How does a protein hold on to a surface that mixes charge with grease? This site on a response regulator receiver domain-containing protein from Alphaproteobacteria sets acidic side chains beside exposed methionines and aromatic rings. A partner has to cover the nonpolar groups while compensating any charges it strips of water. Here that partner is a 93-residue helical minibinder. All structures and outcomes are computed predictions of the interface, untested by experiment.

Target sequence: MPDLLSALRGRRILVVEDEYMMADDLQYDLEKAGAKVVGPVPSVADALRLLATEDAIDGAILDVNLRGEKAYPVADVLRDRGIPFVLATGYEQWALPGAYKDVPRCEKPVDLRHLARTLFG

Starting binder, the first running best: SGPAKAFIEFFVNRLISRLDKDDIKLAIREGAAEEFFNLILDFLRRMGRHRLNRLFPELSEEEKEKILDEVMAEGREKLKELFKKLREEVKAE

Computed backbone of the complex, before any changes:
Amino acid sequence: MPDLLSALRGRRILVVEDEYMMADDLQYDLEKAGAKVVGPVPSVADALRLLATEDAIDGAILDVNLRGEKAYPVADVLRDRGIPFVLATGYEQWALPGAYKDVPRCEKPVDLRHLARTLFG
Amino acid sequence: SGPAKAFIEFFVNRLISRLDKDDIKLAIREGAAEEFFNLILDFLRRMGRHRLNRLFPELSEEEKEKILDEVMAEGREKLKELFKKLREEVKAE
């Protein structure tokens, strides 16, 4: 069985997270596993701007809460483009709208093996 | 250790300050405040442990858990104060 972490190698992963210490930790973990981080970006507006200019995004991880705004518009664009993504949740999953309950989730702090399986497995 | 505790304390306090108050108010209105409070505490501890493991890998697991216990005792009190404030805001709506 191939190592799940190797599925991240060379992949371009969009990270949308407004808390900079959590974004830094996730970027460090992803880069250590051989992924290339697109971003991190802290807002819906910044994420949408990146999606408008970046053609080579292999997957994404979105924090549900971005300083008082929800990441759902970014999720909608990713879905429309067929880019696999997860919602990173810590405690917010109990309040997810029905339209997003089928979106894969990744509990924070992100387990990279789980992420790899969900995005690329 | 003092420096490790201070770093993790700062991190946890920052996470508390950035919690989505609307989600907490929703939990209060739905009668789920205690459940949501405990979910937040679990989240804070997991995030604190992750950061502690990254920044201070030389500490033993026993040392890390002691630091987390101390930080979370303070974090719990801060979270109680936040929930109390938000309960009053919900009452005033």

## Candidate 1: L15T

Problem: What does L15T, in the binder's first helix, do to the complex?

Solution: It is predicted to destabilize it. Leu15 rests against target Glu19 and Met22, whereas threonine only grazes Met22. The shorter, more polar side chain probably leaves this spot underfilled. Leucine stays.

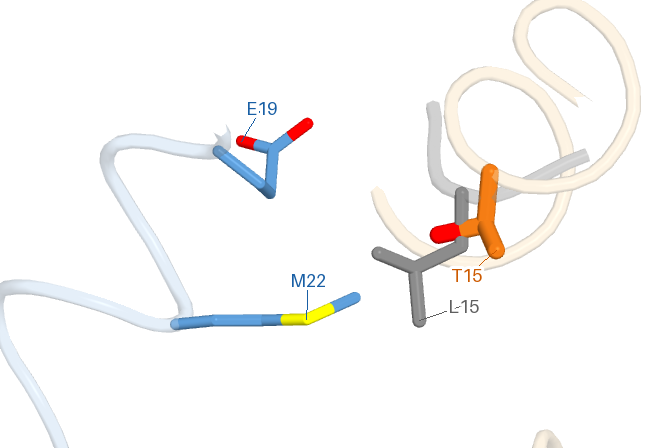
L15T beside target Glu19 and Met22, with the old side chain gray, the new one orange and target residues blue. These views use one predicted model apiece and draw its polar contacts as dashes; the text follows the consensus of the predictions, so the two can differ.

## Candidate 2: F11M, L15F, D20T, F36M

Problem: How do F11M and L15F in helix 1, D20T in the following loop and F36M in helix 3 fare together?

Solution: The set is expected to hurt and is dropped. Binder position 11 loses its hold on target Met21 and Met22, and Thr20 trades a salt bridge to target Lys70 for a hydrogen bond to Asn65. Phe15 reaches target Tyr91, and position 36 keeps its partners. No single substitution can be blamed.

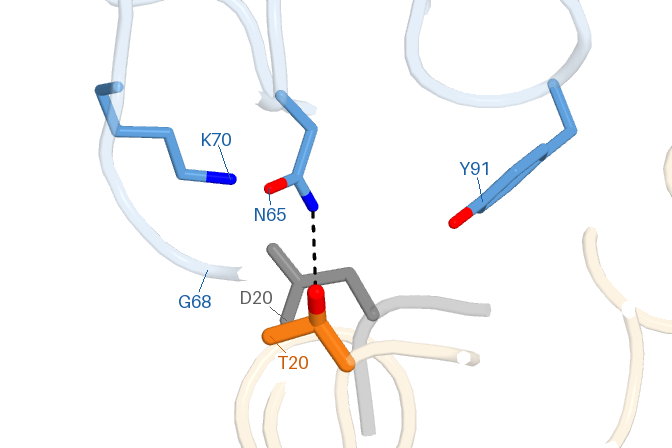
D20T with target Asn65, Gly68, Lys70 and Tyr91.

## Candidate 3: R14M

Problem: What happens when R14M removes a charge from helix 1?

Solution: The substitution is expected to help, and it enters the running best. Arg14 forms a salt bridge with target Glu19 and touches Tyr20 and Met21; methionine simply leans on Glu19. Elsewhere, binder Arg54 gains a bridge to target Asp29. The original ion pair may barely repay the cost of shedding its water.

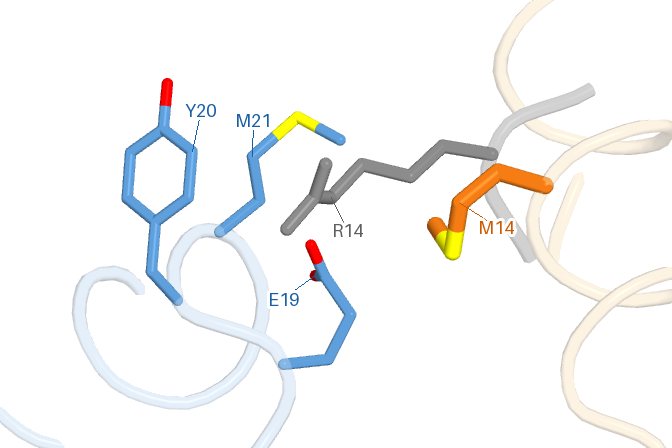
R14M with target Glu19, Tyr20 and Met21.

## Candidate 4: A27I, F43M, R46M, R51A

Problem: What follows from A27I in helix 2 plus F43M, R46M and R51A in helix 3?

Solution: They are predicted to destabilize the complex severely, and none is kept. The binder can no longer be placed reliably, so its new contacts are unknown. Removing the arginines that pair with target Glu107 and Asp25 is a plausible cause, but the side chains facing target Tyr91 and Trp94 change too.

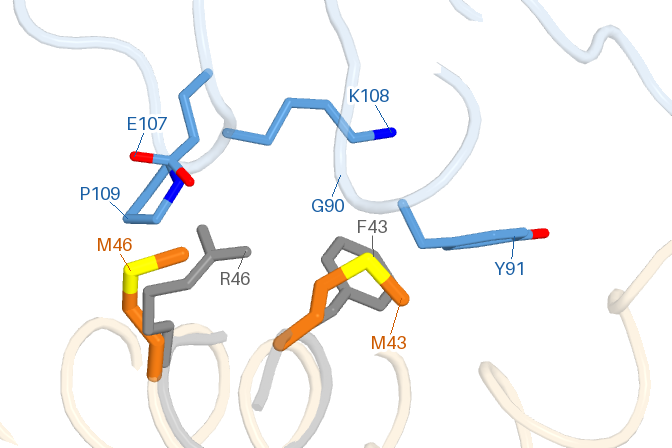
R46M and F43M, overlaid on the earlier pose, with target Gly90, Tyr91, Glu107, Lys108 and Pro109.

## Candidate 5: F36L

Problem: Does F36L, which takes a ring out of helix 3, help or hurt?

Solution: Leucine is predicted to stabilize the complex and is carried forward. Phe36 touches target Tyr91 and Trp94, while Leu36 touches only Tyr91. A smaller side chain may sit more easily beside those rings, though the contacts alone do not explain the gain.

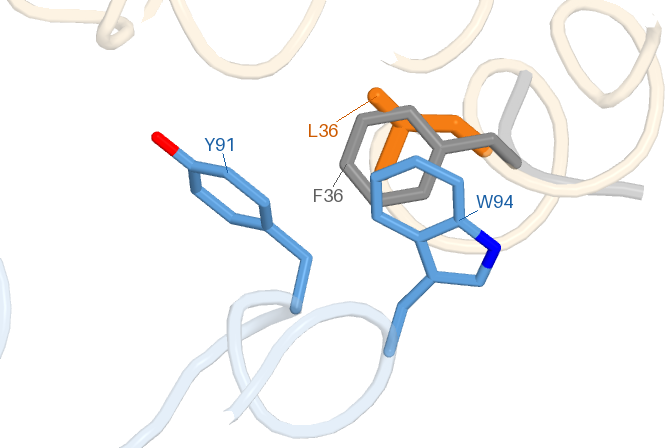
F36L with target Tyr91 and Trp94.

## Candidate 6: D23I

Problem: What does D23I, a switch from acid to hydrocarbon in helix 2, bring?

Solution: Essentially no change is predicted, so Asp23 stays. Its hydrogen bond to target Asn65 and salt bridge to Lys70 give way to packing against target Glu92, Trp94 and Ala95, while binder Asp20 takes over the hydrogen bond. Gains and losses seem to cancel.

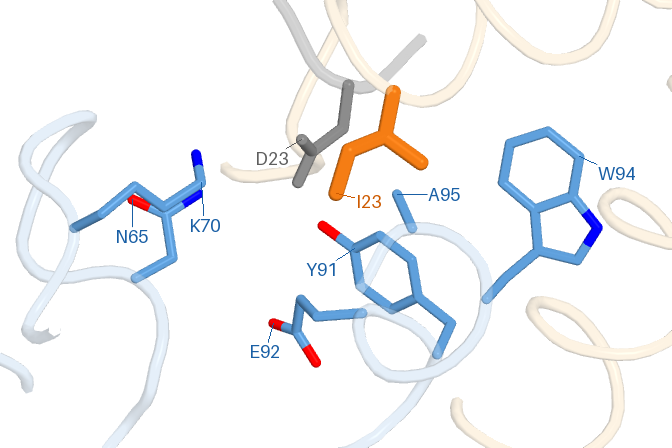
D23I with target Asn65, Lys70, Glu92, Trp94 and Ala95.

## Candidate 7: M14R

Problem: With binder Leu36 in place, how does the reversal M14R fare?

Solution: Restoring arginine is expected to hurt, so Met14 remains. The salt bridge to target Glu19 returns, along with contact to Met21, but binder Arg54 loses its bridge to target Asp29. This mirrors candidate 3: a local ion pair need not improve the whole interface.

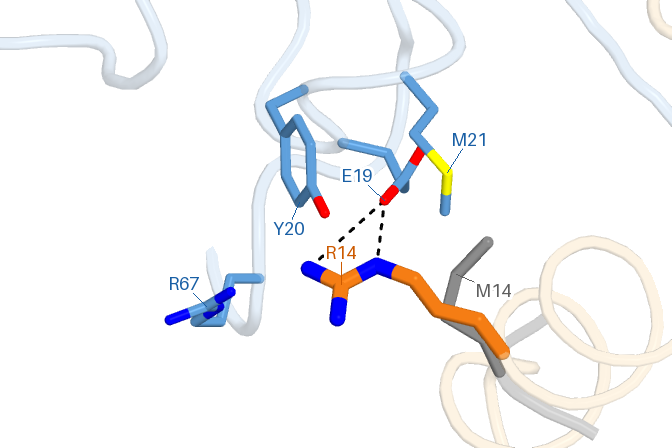
M14R with target Glu19, Tyr20, Met21 and Arg67.

## Candidate 8: R54N

Problem: What is the effect of R54N, which puts a short amide in helix 3?

Solution: It is predicted to destabilize the complex greatly and is set aside. Arg54 bridges target Asp25 and Asp29; asparagine hydrogen-bonds to Asp29 and touches Tyr28. A neutral group is probably a poor replacement for a positive charge among clustered acids.

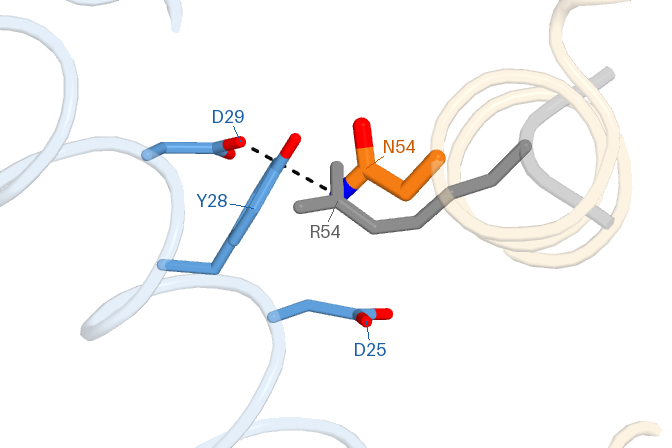
R54N with target Asp25, Tyr28 and Asp29.

## Candidate 9: D20N, A27F, L36H, H50V

Problem: Where do D20N in the loop, A27F in helix 2, and L36H and H50V in helix 3 leave the design?

Solution: Predicted stability is about the same, and the running best stands. Asn20 exchanges the bridge to target Lys70 for a hydrogen bond to Asn65. Phe27 spreads over target Tyr91, Trp94 and Ala95, position 36 shifts from Tyr91 to Trp94, and Val50 still meets target Pro109. Opposing effects could be hidden in the total.

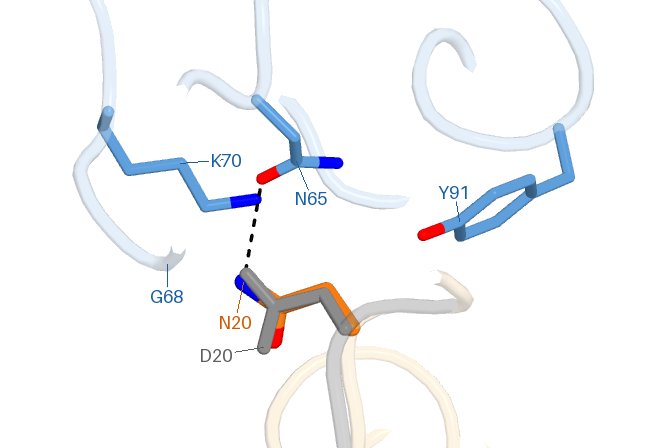
D20N with target Asn65, Gly68, Lys70 and Tyr91.

## Candidate 10: R54W

Problem: How does a large aromatic side chain, R54W, do in helix 3?

Solution: Tryptophan is expected to hurt and is not adopted. It lies against target Asp25 and Tyr28, but that packing apparently cannot replace arginine's salt bridges to Asp25 and Asp29.

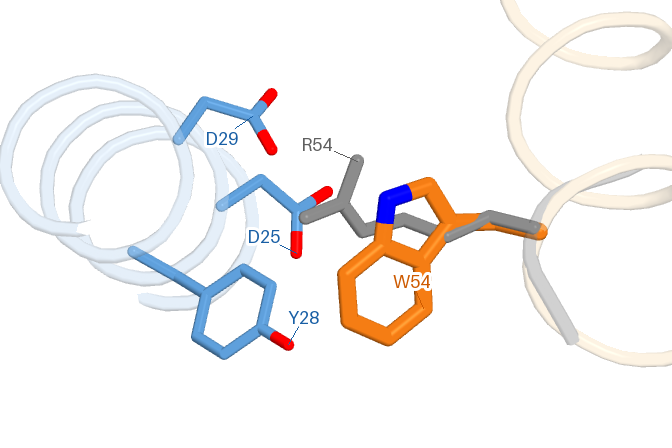
R54W with target Asp25, Tyr28 and Asp29.

## Candidate 11: L15S

Problem: What should we expect from L15S in helix 1?

Solution: The prediction is a strongly destabilized complex, so Leu15 stays. Serine hardly reaches target Met22, which leucine covers, and binder Phe11 loses target Met21. Taken with the milder threonine result, this suggests that the position needs nonpolar bulk.

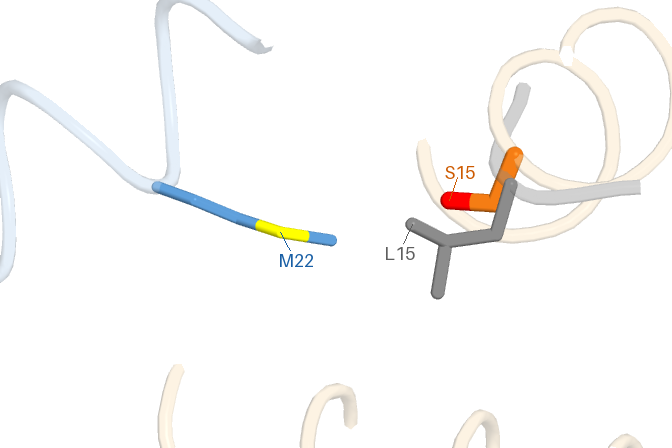
L15S with target Met22.

## Candidate 12: R54M

Problem: What if R54M gives helix 3 a long, flexible, uncharged side chain?

Solution: This is expected to hurt, and arginine is retained. Methionine still touches target Asp25 but cannot form a salt bridge with it or with Asp29. The exchange that helps at binder position 14 fails here, probably because charge matters more at this acidic patch.

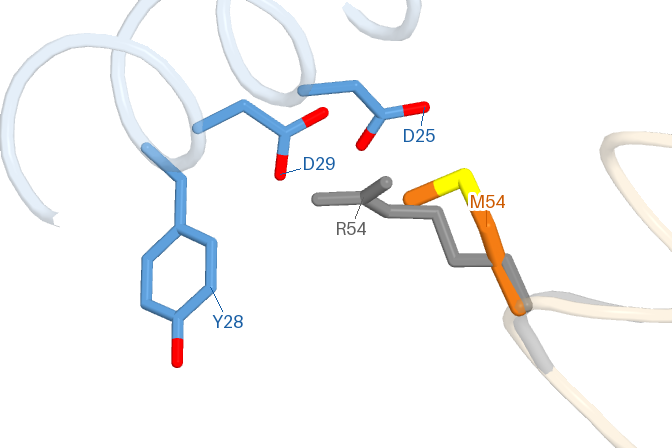
R54M with target Asp25, Tyr28 and Asp29.

## Candidate 13: M47Q

Problem: How much does M47Q, a swap of similar size in helix 3, matter?

Solution: It is expected to hurt badly and is discarded. Met47 sits among target Met22, Lys108 and Pro109, and glutamine loses only Lys108. The likely additional cost is an amide in nonpolar surroundings, with no hydrogen bond to the target in return.

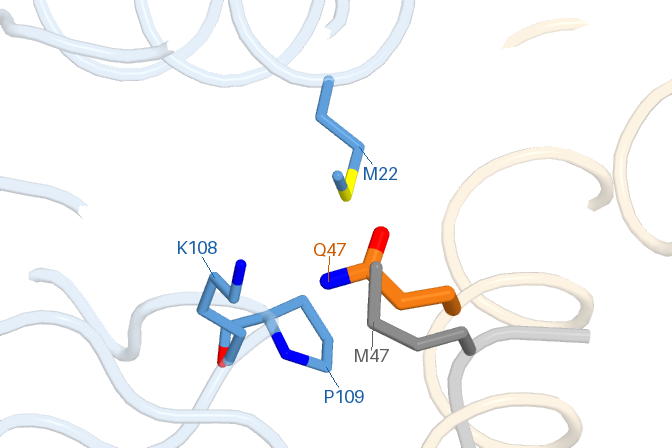
M47Q with target Met22, Lys108 and Pro109.

## Candidate 14: R18N

Problem: What comes of R18N at the end of helix 1?

Solution: The expected effect is neutral, leaving the running best as it is. Asparagine gives up the salt bridge to target Asp18 but hydrogen-bonds to Glu19, and it removes a positive charge near target Arg67. Relief from that repulsion may help offset the loss.

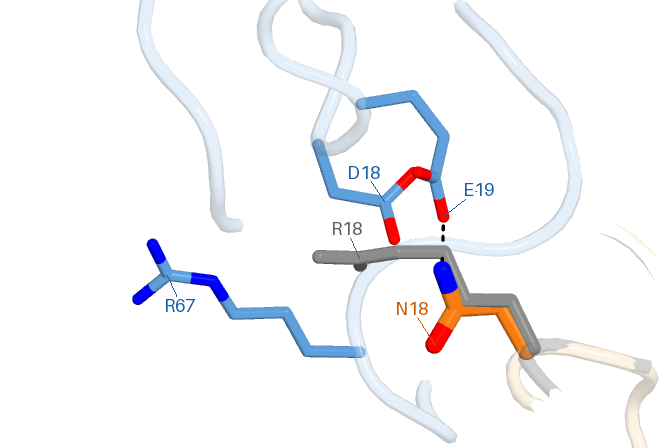
R18N with target Asp18, Glu19 and Arg67.

## Candidate 15: R46Y

Problem: How does the complex respond to R46Y in helix 3?

Solution: Tyrosine is predicted to destabilize it sharply, so Arg46 is kept. Arginine pairs with target Glu107 and hydrogen-bonds to the backbone of Gly90 and Lys108. The variant has no dependable placement on the target, presumably because a lone hydroxyl cannot rebuild that network.

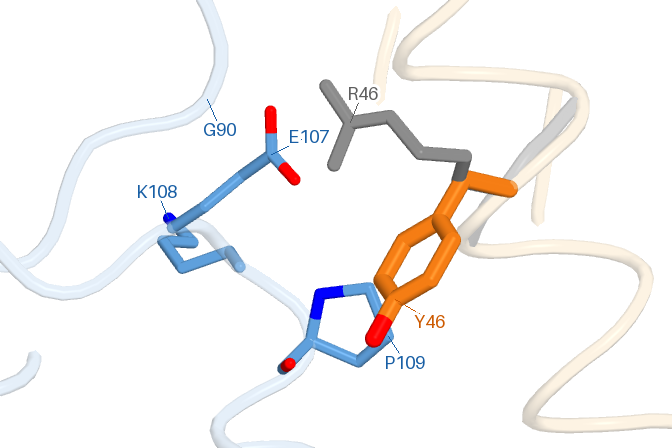
R46Y, overlaid on the earlier pose, with target Gly90, Glu107, Lys108 and Pro109.

## Candidate 16: A27M

Problem: What does lengthening a helix 2 side chain with A27M do?

Solution: It is expected to hurt a great deal, and alanine remains. Both residues touch target Trp94, so the contacts leave the result unexplained. Size alone is a doubtful answer, since candidate 9 tolerates phenylalanine here alongside other substitutions.

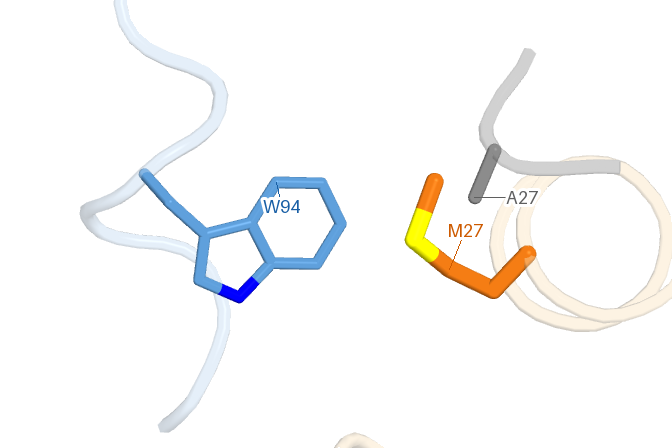
A27M with target Trp94.

## Candidate 17: F7H, R18H, D23I, L36P

Problem: How do F7H and R18H in helix 1, D23I in helix 2 and L36P in helix 3 fare together?

Solution: The combination is predicted to stabilize the complex and becomes the running best. His18 hydrogen-bonds to target Asp18 in place of a salt bridge, without arginine's charge near target Arg67. Ile23 exchanges polar contacts for packing on target Glu92, Trp94 and Ala95. Position 36 moves from target Tyr91 to Trp94, and His7, like phenylalanine, only brushes target Met21.

Proline often disrupts helices but may be tolerated this near the start of one. D23I alone is neutral in candidate 6, and no one substitution can be credited here.

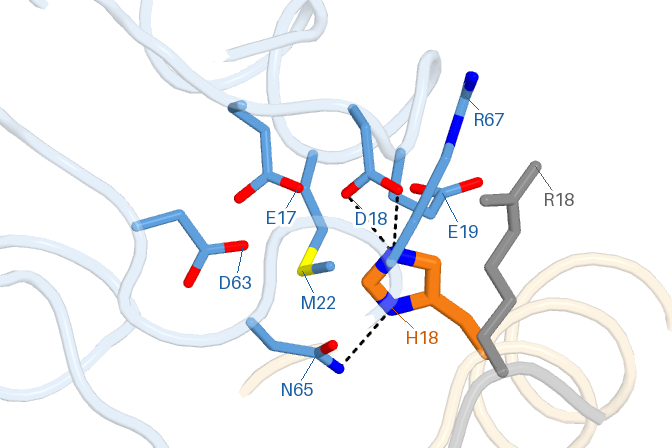
R18H with target Asp18, Glu19, Arg67 and their neighbors.

## Candidate 18: R54W

Problem: What does R54W do in this new background?

Solution: Here it is expected to hurt severely, and Arg54 stays. Tryptophan covers target Asp25, Tyr28 and Asp29 but forfeits the salt bridges, now to Asp24 and Asp25. Binder Phe10 and Met14 also lose target Met21. Again, packing appears unable to stand in for charge.

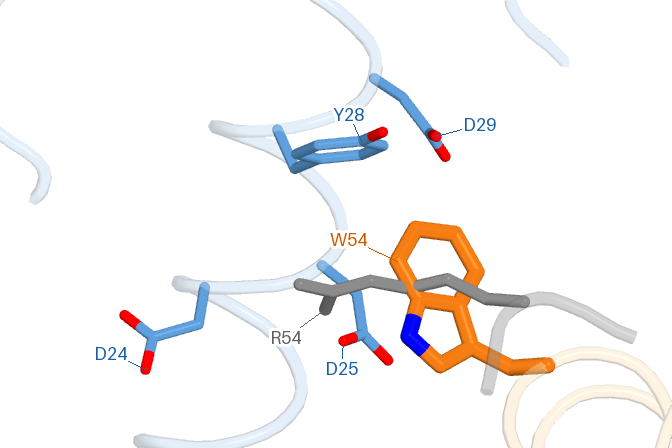
R54W with target Asp24, Asp25, Tyr28 and Asp29.

## What the target wants

The best design overall is candidate 17, predicted to form a far more stable complex than the start. It carries F7H, R14M, R18H, D23I and F36P.

Final sequence: SGPAKAHIEFFVNMLISHLDKDIIKLAIREGAAEEPFNLILDFLRRMGRHRLNRLFPELSEEEKEKILDEVMAEGREKLKELFKKLREEVKAE

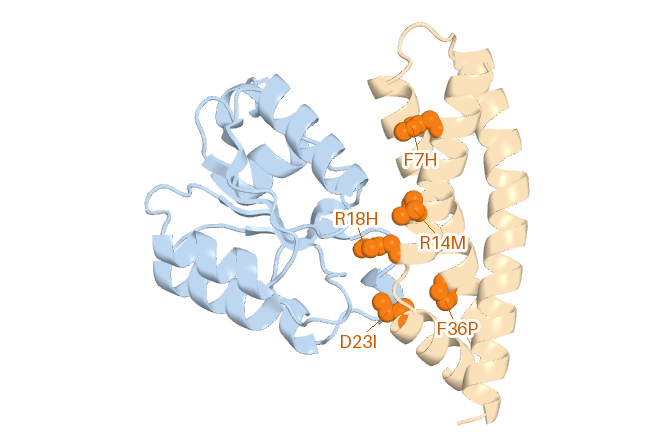
The final complex, with the target pale blue, the binder pale orange and side chains that differ from the start as orange spheres.

The predictions favor arginine at two places on binder helix 3: Arg46, against target Glu107 and the nearby backbone, and Arg54, against the target's Asp24, Asp25 and Asp29 patch. They also favor sizeable nonpolar side chains, binder Leu15 and Met47, around target Met22. Binder Phe11, Phe43 and Arg51 meet target Met21, Tyr91 and Asp25 respectively, though their replacements are tested only in groups.

Elsewhere, salt bridges appear dispensable. Methionine is preferred to arginine at binder position 14, and positions 18 and 23 accept uncharged residues. Beside target Tyr91 and Trp94, the predictions favor binder Ala27 over methionine and Leu36 over phenylalanine, with Pro36 supported only in combination.

The changes they disfavor are neutral residues at binder positions 46 and 54, and polar ones at 15 and 47. An added contact is no assurance of better predicted binding; the side chain's chemistry has to match the patch it faces.